Student: The target is a transcriptional regulator from Pseudomonadota: MRHQTIDEVATVSFLKRLFGGGGGGAAKQAAAVEYKGFSIRPDPFPSGNQFQTAGVIEKEIGGEPKVHRFIRADRHGTREDAENFAIEKGKQIIDEQGDRLFG

The starting binder is a nanobody, numbered sequentially along its chain: QVQLVESGGGLVQAGGSLRLSCAASGRISSNYSMGWFRQAQGKEREFVATIEWSTGRTYYTNSVKGRFTISRDDATNTVYLQMNSLKPEDTAIYYCAAGRLTYDGGYLPESIFDYWGQGTQVTVSS

All structures and binding effects here are predicted rather than measured.

The binder's Leu101 rests against target Arg69, Phe70 and Ile71, and its Ile112 against Arg69 and Ile71. Does L101R/I112P, in CDR3, improve complementarity at the interface?

Tutor: No, predicted binding worsens, and no reliable pose emerges. Arginine may be repelled by target Arg69, or proline may distort the loop, but the two effects cannot be separated.

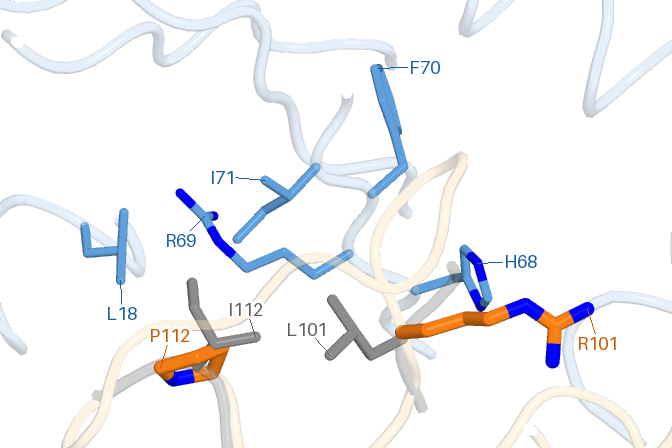
L101R/I112P beside target Arg69, Phe70 and Ile71, with old side chains gray, new ones orange and target residues blue. In every panel, a dashed line is a polar contact in that particular model; some don't hold up in repeat predictions, and the text doesn't count them.

Student: In CDR3, Tyr107 leans on target Phe45, and its backbone hydrogen-bonds to target Gln52. Could Y107D give a tighter hold?

Tutor: No, the modelled hold stays similar. Aspartate only grazes Phe45, and the Gln52 bond goes. The binder shifts, losing some packing elsewhere but bringing its Leu108 onto target Ile71, which may compensate. The template keeps tyrosine.

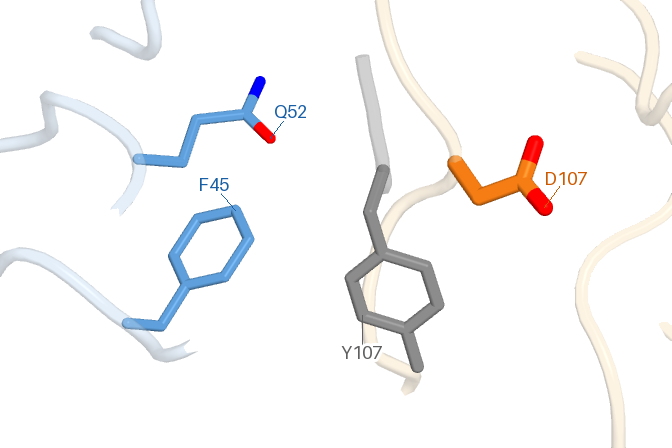
Y107D with target Phe45 and Gln52.

Student: Asp114 in CDR3 has no consistent contact with the target. With D114N, is binding tightened or loosened?

Tutor: Seemingly neither, in the prediction. Asparagine finds no lasting partner either, so the charge appears to matter little. The template stays as it is.

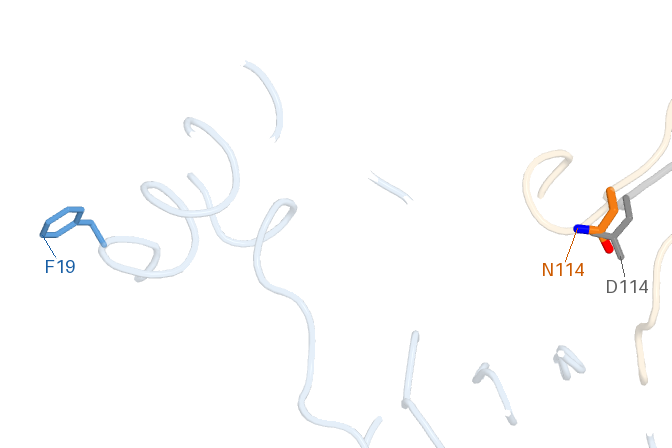
D114N with target Phe19.

Student: Gly99 in CDR3 also lacks a stable contact. With G99A, would the binder hold on more firmly?

Tutor: Yes, the prediction is for a firmer hold, and G99A enters the template. Alanine makes no regular contact itself, but the pose adjusts, and binder Thr102 trades packing against target Phe70 for His68. The contacts do not clearly explain the gain; perhaps alanine, being less flexible, steadies the loop.

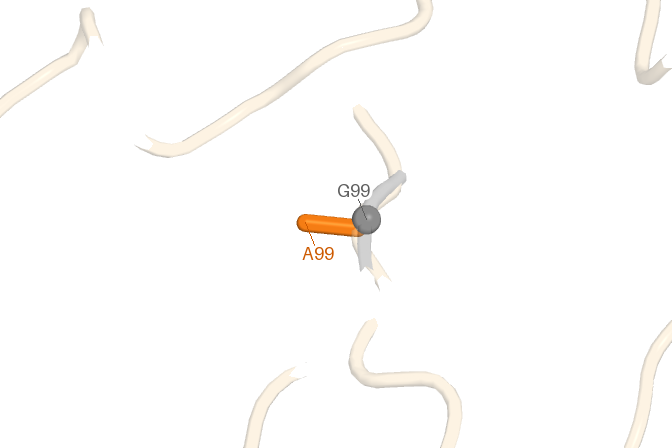
G99A, with no target residue near enough to draw.

Student: Binder Leu101 lies along target Arg69, Phe70 and Ile71, while Gly106, also in CDR3, just brushes target Gln52 and Ala73. Does L101G/G106S improve the fit?

Tutor: No, computed binding worsens greatly, and the mutant has no convincing pose. Losing leucine's packing could be responsible, as could a serine where the loop needs glycine's freedom.

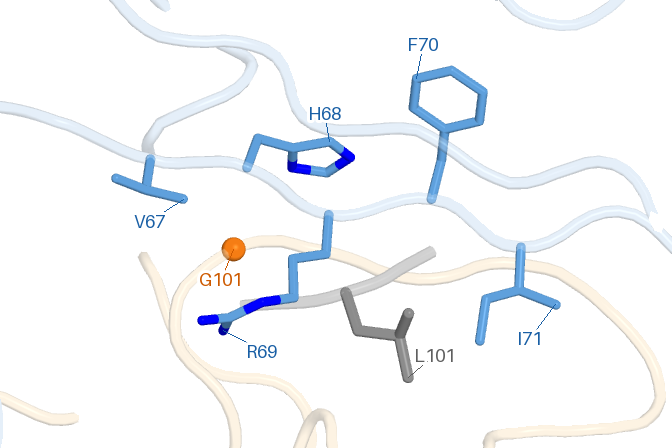
L101G with target residues Val67 through Ile71.

Student: The backbone of Gly105 in CDR3 hydrogen-bonds to target Gln52. Could G105S tighten the hold?

Tutor: No, a far looser hold is predicted, with no dependable placement on the target. Glycine can adopt backbone angles that other residues resist, so serine may upset the loop's shape or simply lack room.

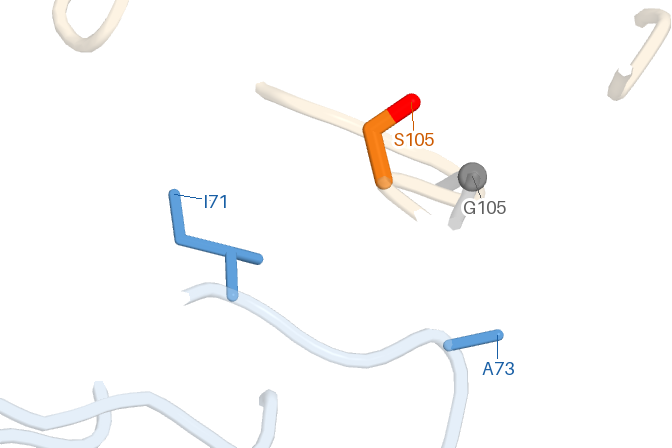
G105S near target Ile71 and Ala73.

Student: L101G alone removes the binder side chain lying against target Arg69, Phe70 and Ile71. Is binding tightened or loosened?

Tutor: Greatly loosened, by the look of the prediction, and the pose is uncertain. This edit is therefore damaging even without G106S. Leucine probably supplies both nonpolar packing and a backbone restraint that glycine lacks.

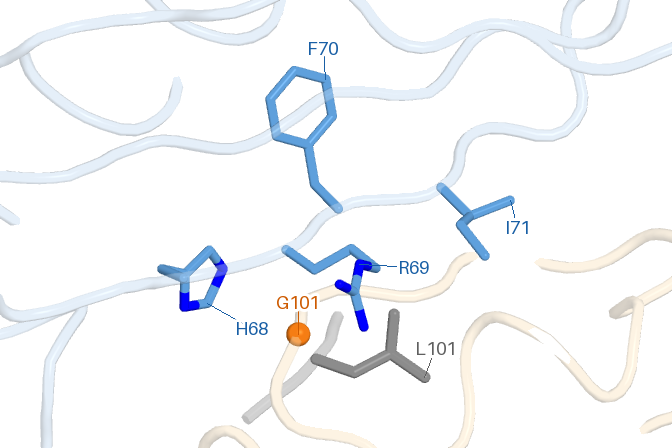
L101G with target His68, Arg69, Phe70 and Ile71.

Student: Asp104 in CDR3 pairs its backbone with that of target Ile71. It also rests against the target's Arg72 in a salt bridge, hydrogen-bonds to the Ala73 backbone and sits near the like-charged Asp74. Would a D104G mutant hold on more firmly?

Tutor: No, it is expected to hold less firmly, and no clear pose is found. Any relief from repulsion by Asp74 seems outweighed by losing the salt bridge and making the paired backbone more flexible.

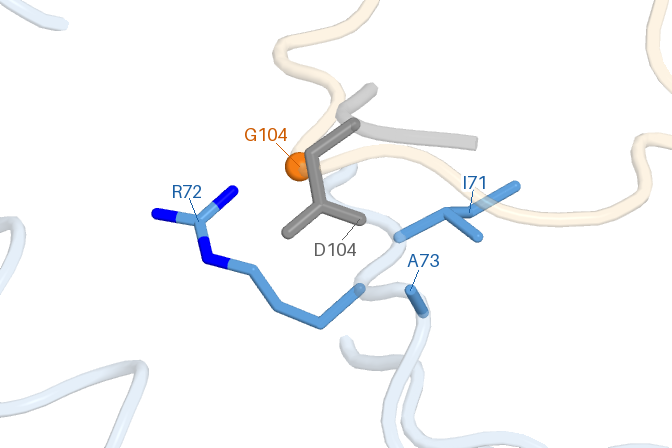
D104G beside target Ile71, Arg72 and Ala73.

Student: Binder Leu101 contacts target Arg69 through Ile71, whereas Leu108, further along CDR3, only skims Ile71. Does L101T/L108P improve complementarity?

Tutor: No, predicted binding is much worse, without a trustworthy pose. Shorter, more polar threonine may fail to replace leucine's packing, which would fit the glycine result. Proline could also bend the loop, so neither edit takes the blame alone.

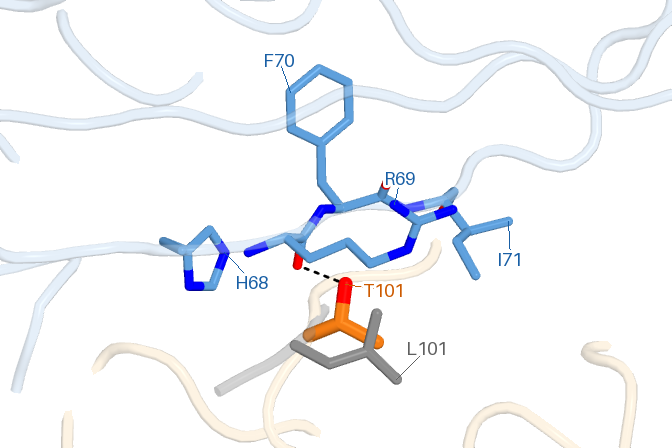
L101T with target residues His68 through Ile71.

Student: D104V puts a nonpolar side chain where the binder's aspartate meets target Ile71, Arg72 and Ala73. Could that give a tighter hold?

Tutor: No, the computed hold is far looser, and the pose is unresolved. Like glycine, valine cannot form the salt bridge to Arg72. Its branched shape may also crowd this polar spot, which could explain the larger penalty.

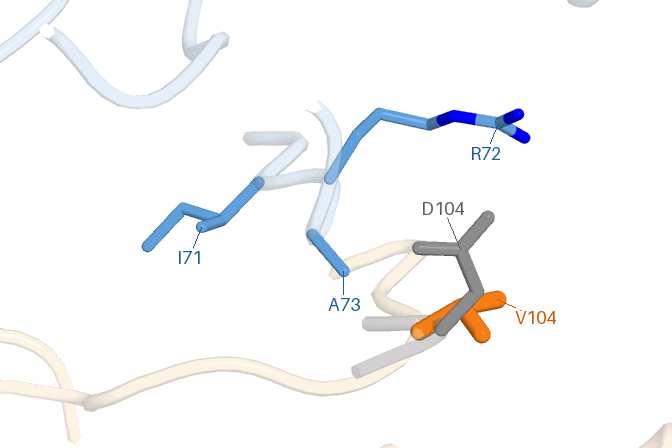
D104V beside target Ile71, Arg72 and Ala73.

Student: Thr102 in CDR3 touches and hydrogen-bonds to target His68, while its backbone pairs with target Arg69 and Ile71. With T102I, is binding tightened or loosened?

Tutor: Loosened, according to the prediction, with no settled pose. Isoleucine keeps threonine's branching but is bulkier and has no hydroxyl. That suggests the site prefers a small side chain able to bond with His68.

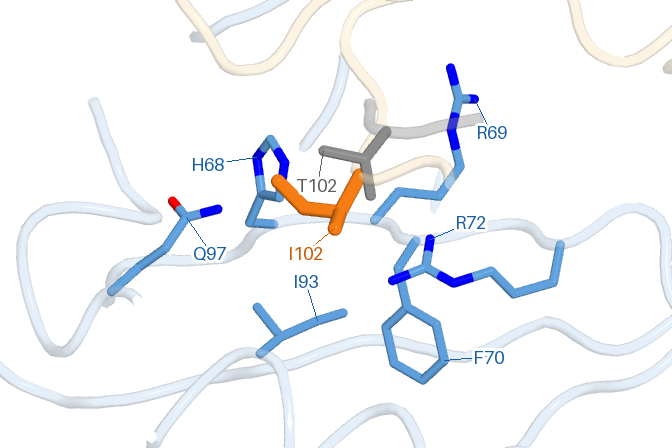
T102I among target His68, Arg69, Phe70, Arg72, Ile93 and Gln97.

Student: Ile112 in CDR3 sits against target Arg69 and Ile71. With I112Y, would the binder hold on more firmly?

Tutor: Yes, much more firmly in the model, so I112Y joins G99A in the template. Tyrosine keeps both contacts, reaches target Ala54 and hydrogen-bonds to target Asp43. A ring with a polar tip seems well suited to a nonpolar patch edged by an acid. As the pose shifts, binder Ser29 bonds to the backbone of target Gly103, and binder Thr102 exchanges packing against target His68 for a backbone hydrogen bond. Binder Leu101 leaves Ile71, and binder Arg100 nears the like-charged target Lys66.

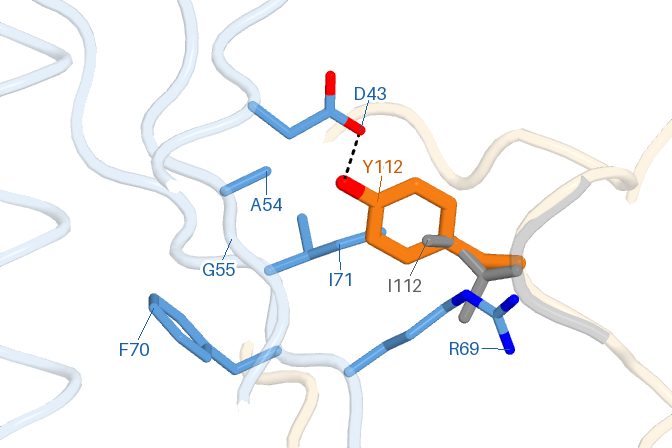
I112Y with target Asp43, Ala54, Arg69 and Ile71.

Student: Binder Leu101 now touches target Arg69 and Phe70, and Tyr103 in the same loop rests on target Ile71. Does L101Y/Y103W improve the fit?

Tutor: No, modelled binding worsens sharply, and the mutant cannot be placed with confidence. Larger rings on either side of binder Thr102 may disrupt its backbone pairing, though either edit could be responsible.

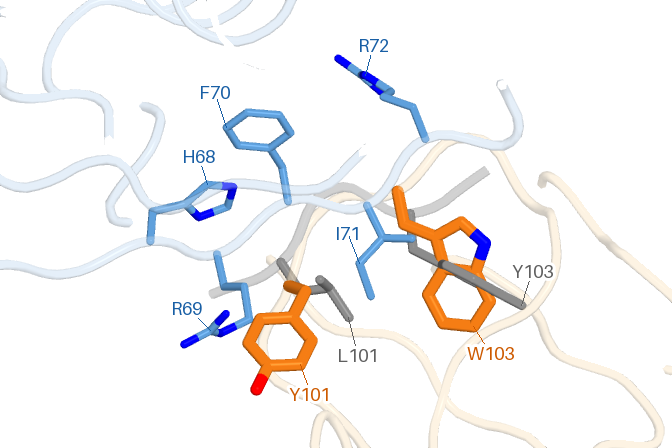
L101Y/Y103W with target residues His68 through Arg72.

Student: Ser29 in CDR1 hydrogen-bonds to the backbone of target Gly103, while Glu52 in CDR2 has no persistent target partner. Could S29T/E52R give a tighter hold?

Tutor: Yes, a tighter hold is predicted, and the template takes both edits. Thr29 keeps the bond and adds packing against Gly103, while Arg52 lightly brushes target Gln97. The pose moves, costing binder Asp104 its packing against target Arg72 and its bond to Ala73, though the salt bridge survives. The gain could come from threonine's extra methyl group, the charge reversal or both.

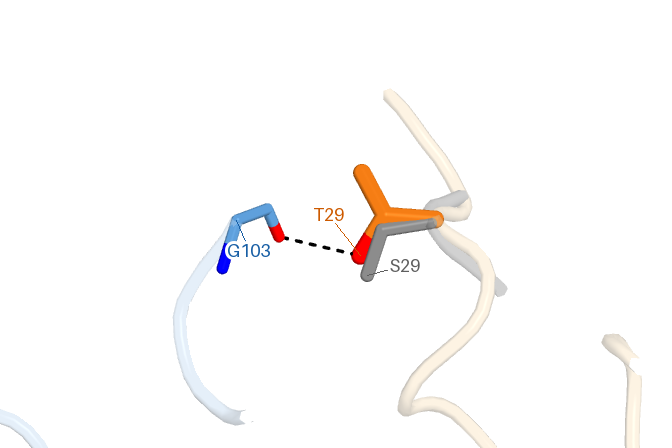
S29T beside target Gly103.

Student: In this template, binder Asp114 forms a salt bridge with target Arg69. With D114T, is binding tightened or loosened?

Tutor: Seemingly neither, as computed, so aspartate stays. Threonine loses the bridge and hardly reaches Arg69. Perhaps the charge pair gains little over contact with water, which fits the earlier tolerance of asparagine.

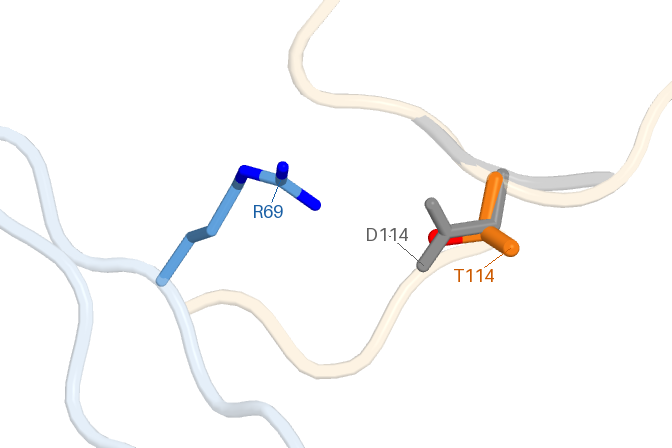
D114T beside target Arg69.

Student: Binder Tyr112 hydrogen-bonds to target Asp43 and nestles against target Ala54, Arg69 and Ile71. Would a Y112F mutant hold on more firmly?

Tutor: No, it is predicted to hold far less firmly. Phenylalanine keeps that packing and adds target Phe45, while binder Leu101 gains contact with target Phe70 and Ile71. But the bond to Asp43 is gone. Since the edit removes only a hydroxyl, that bond is probably the main reason tyrosine outperforms both phenylalanine and isoleucine.

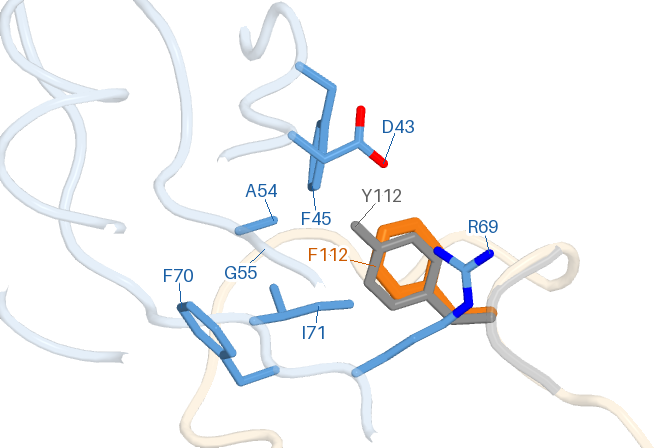
Y112F with target Asp43, Phe45, Ala54, Arg69 and Ile71.

Student: Which design comes out best overall?

Tutor: The template carrying S29T/E52R/G99A/I112Y, predicted to bind far better than the starting nanobody and with a confidently modelled interface: QVQLVESGGGLVQAGGSLRLSCAASGRITSNYSMGWFRQAQGKEREFVATIRWSTGRTYYTNSVKGRFTISRDDATNTVYLQMNSLKPEDTAIYYCAAARLTYDGGYLPESYFDYWGQGTQVTVSS

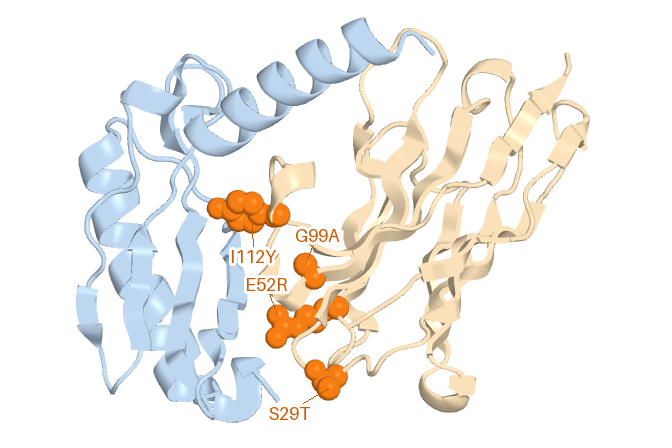
The whole final complex, with the target pale blue, the binder pale orange and side chains that differ from the start as orange spheres.

Student: What does this target want from a binder?

Tutor: The predictions favor a CDR3 whose Arg100, Thr102 and Asp104 pair backbone to backbone with the target strand at Arg69 and Ile71. Along that stretch of the binder, they favor leucine at 101 for packing, small polar threonine at 102 for target His68, aspartate at 104 for target Arg72, and glycine at 105. Alanine is preferred to glycine at 99, possibly for loop shape.

The largest predicted gain comes from tyrosine at binder position 112, combining ring packing with a hydrogen bond to target Asp43. Around this core, binder Tyr103 covers target Ile71, binder Tyr107 and Pro109 meet target Phe45, and CDR1's Thr29 and Asn31 bond to the backbone at the target's C-terminal end. Binder Thr29 and Arg52 are supported only as a pair, while positions 107 and 114 tolerate the replacements tried.

The predictions argue against stripping the binder's side chain at 101, enlarging 101 and 103 together, making 102 nonpolar, removing the acid at 104 or putting serine at 105. They also favor keeping the hydroxyl at 112, since extra nonpolar contact does not appear to make up for it.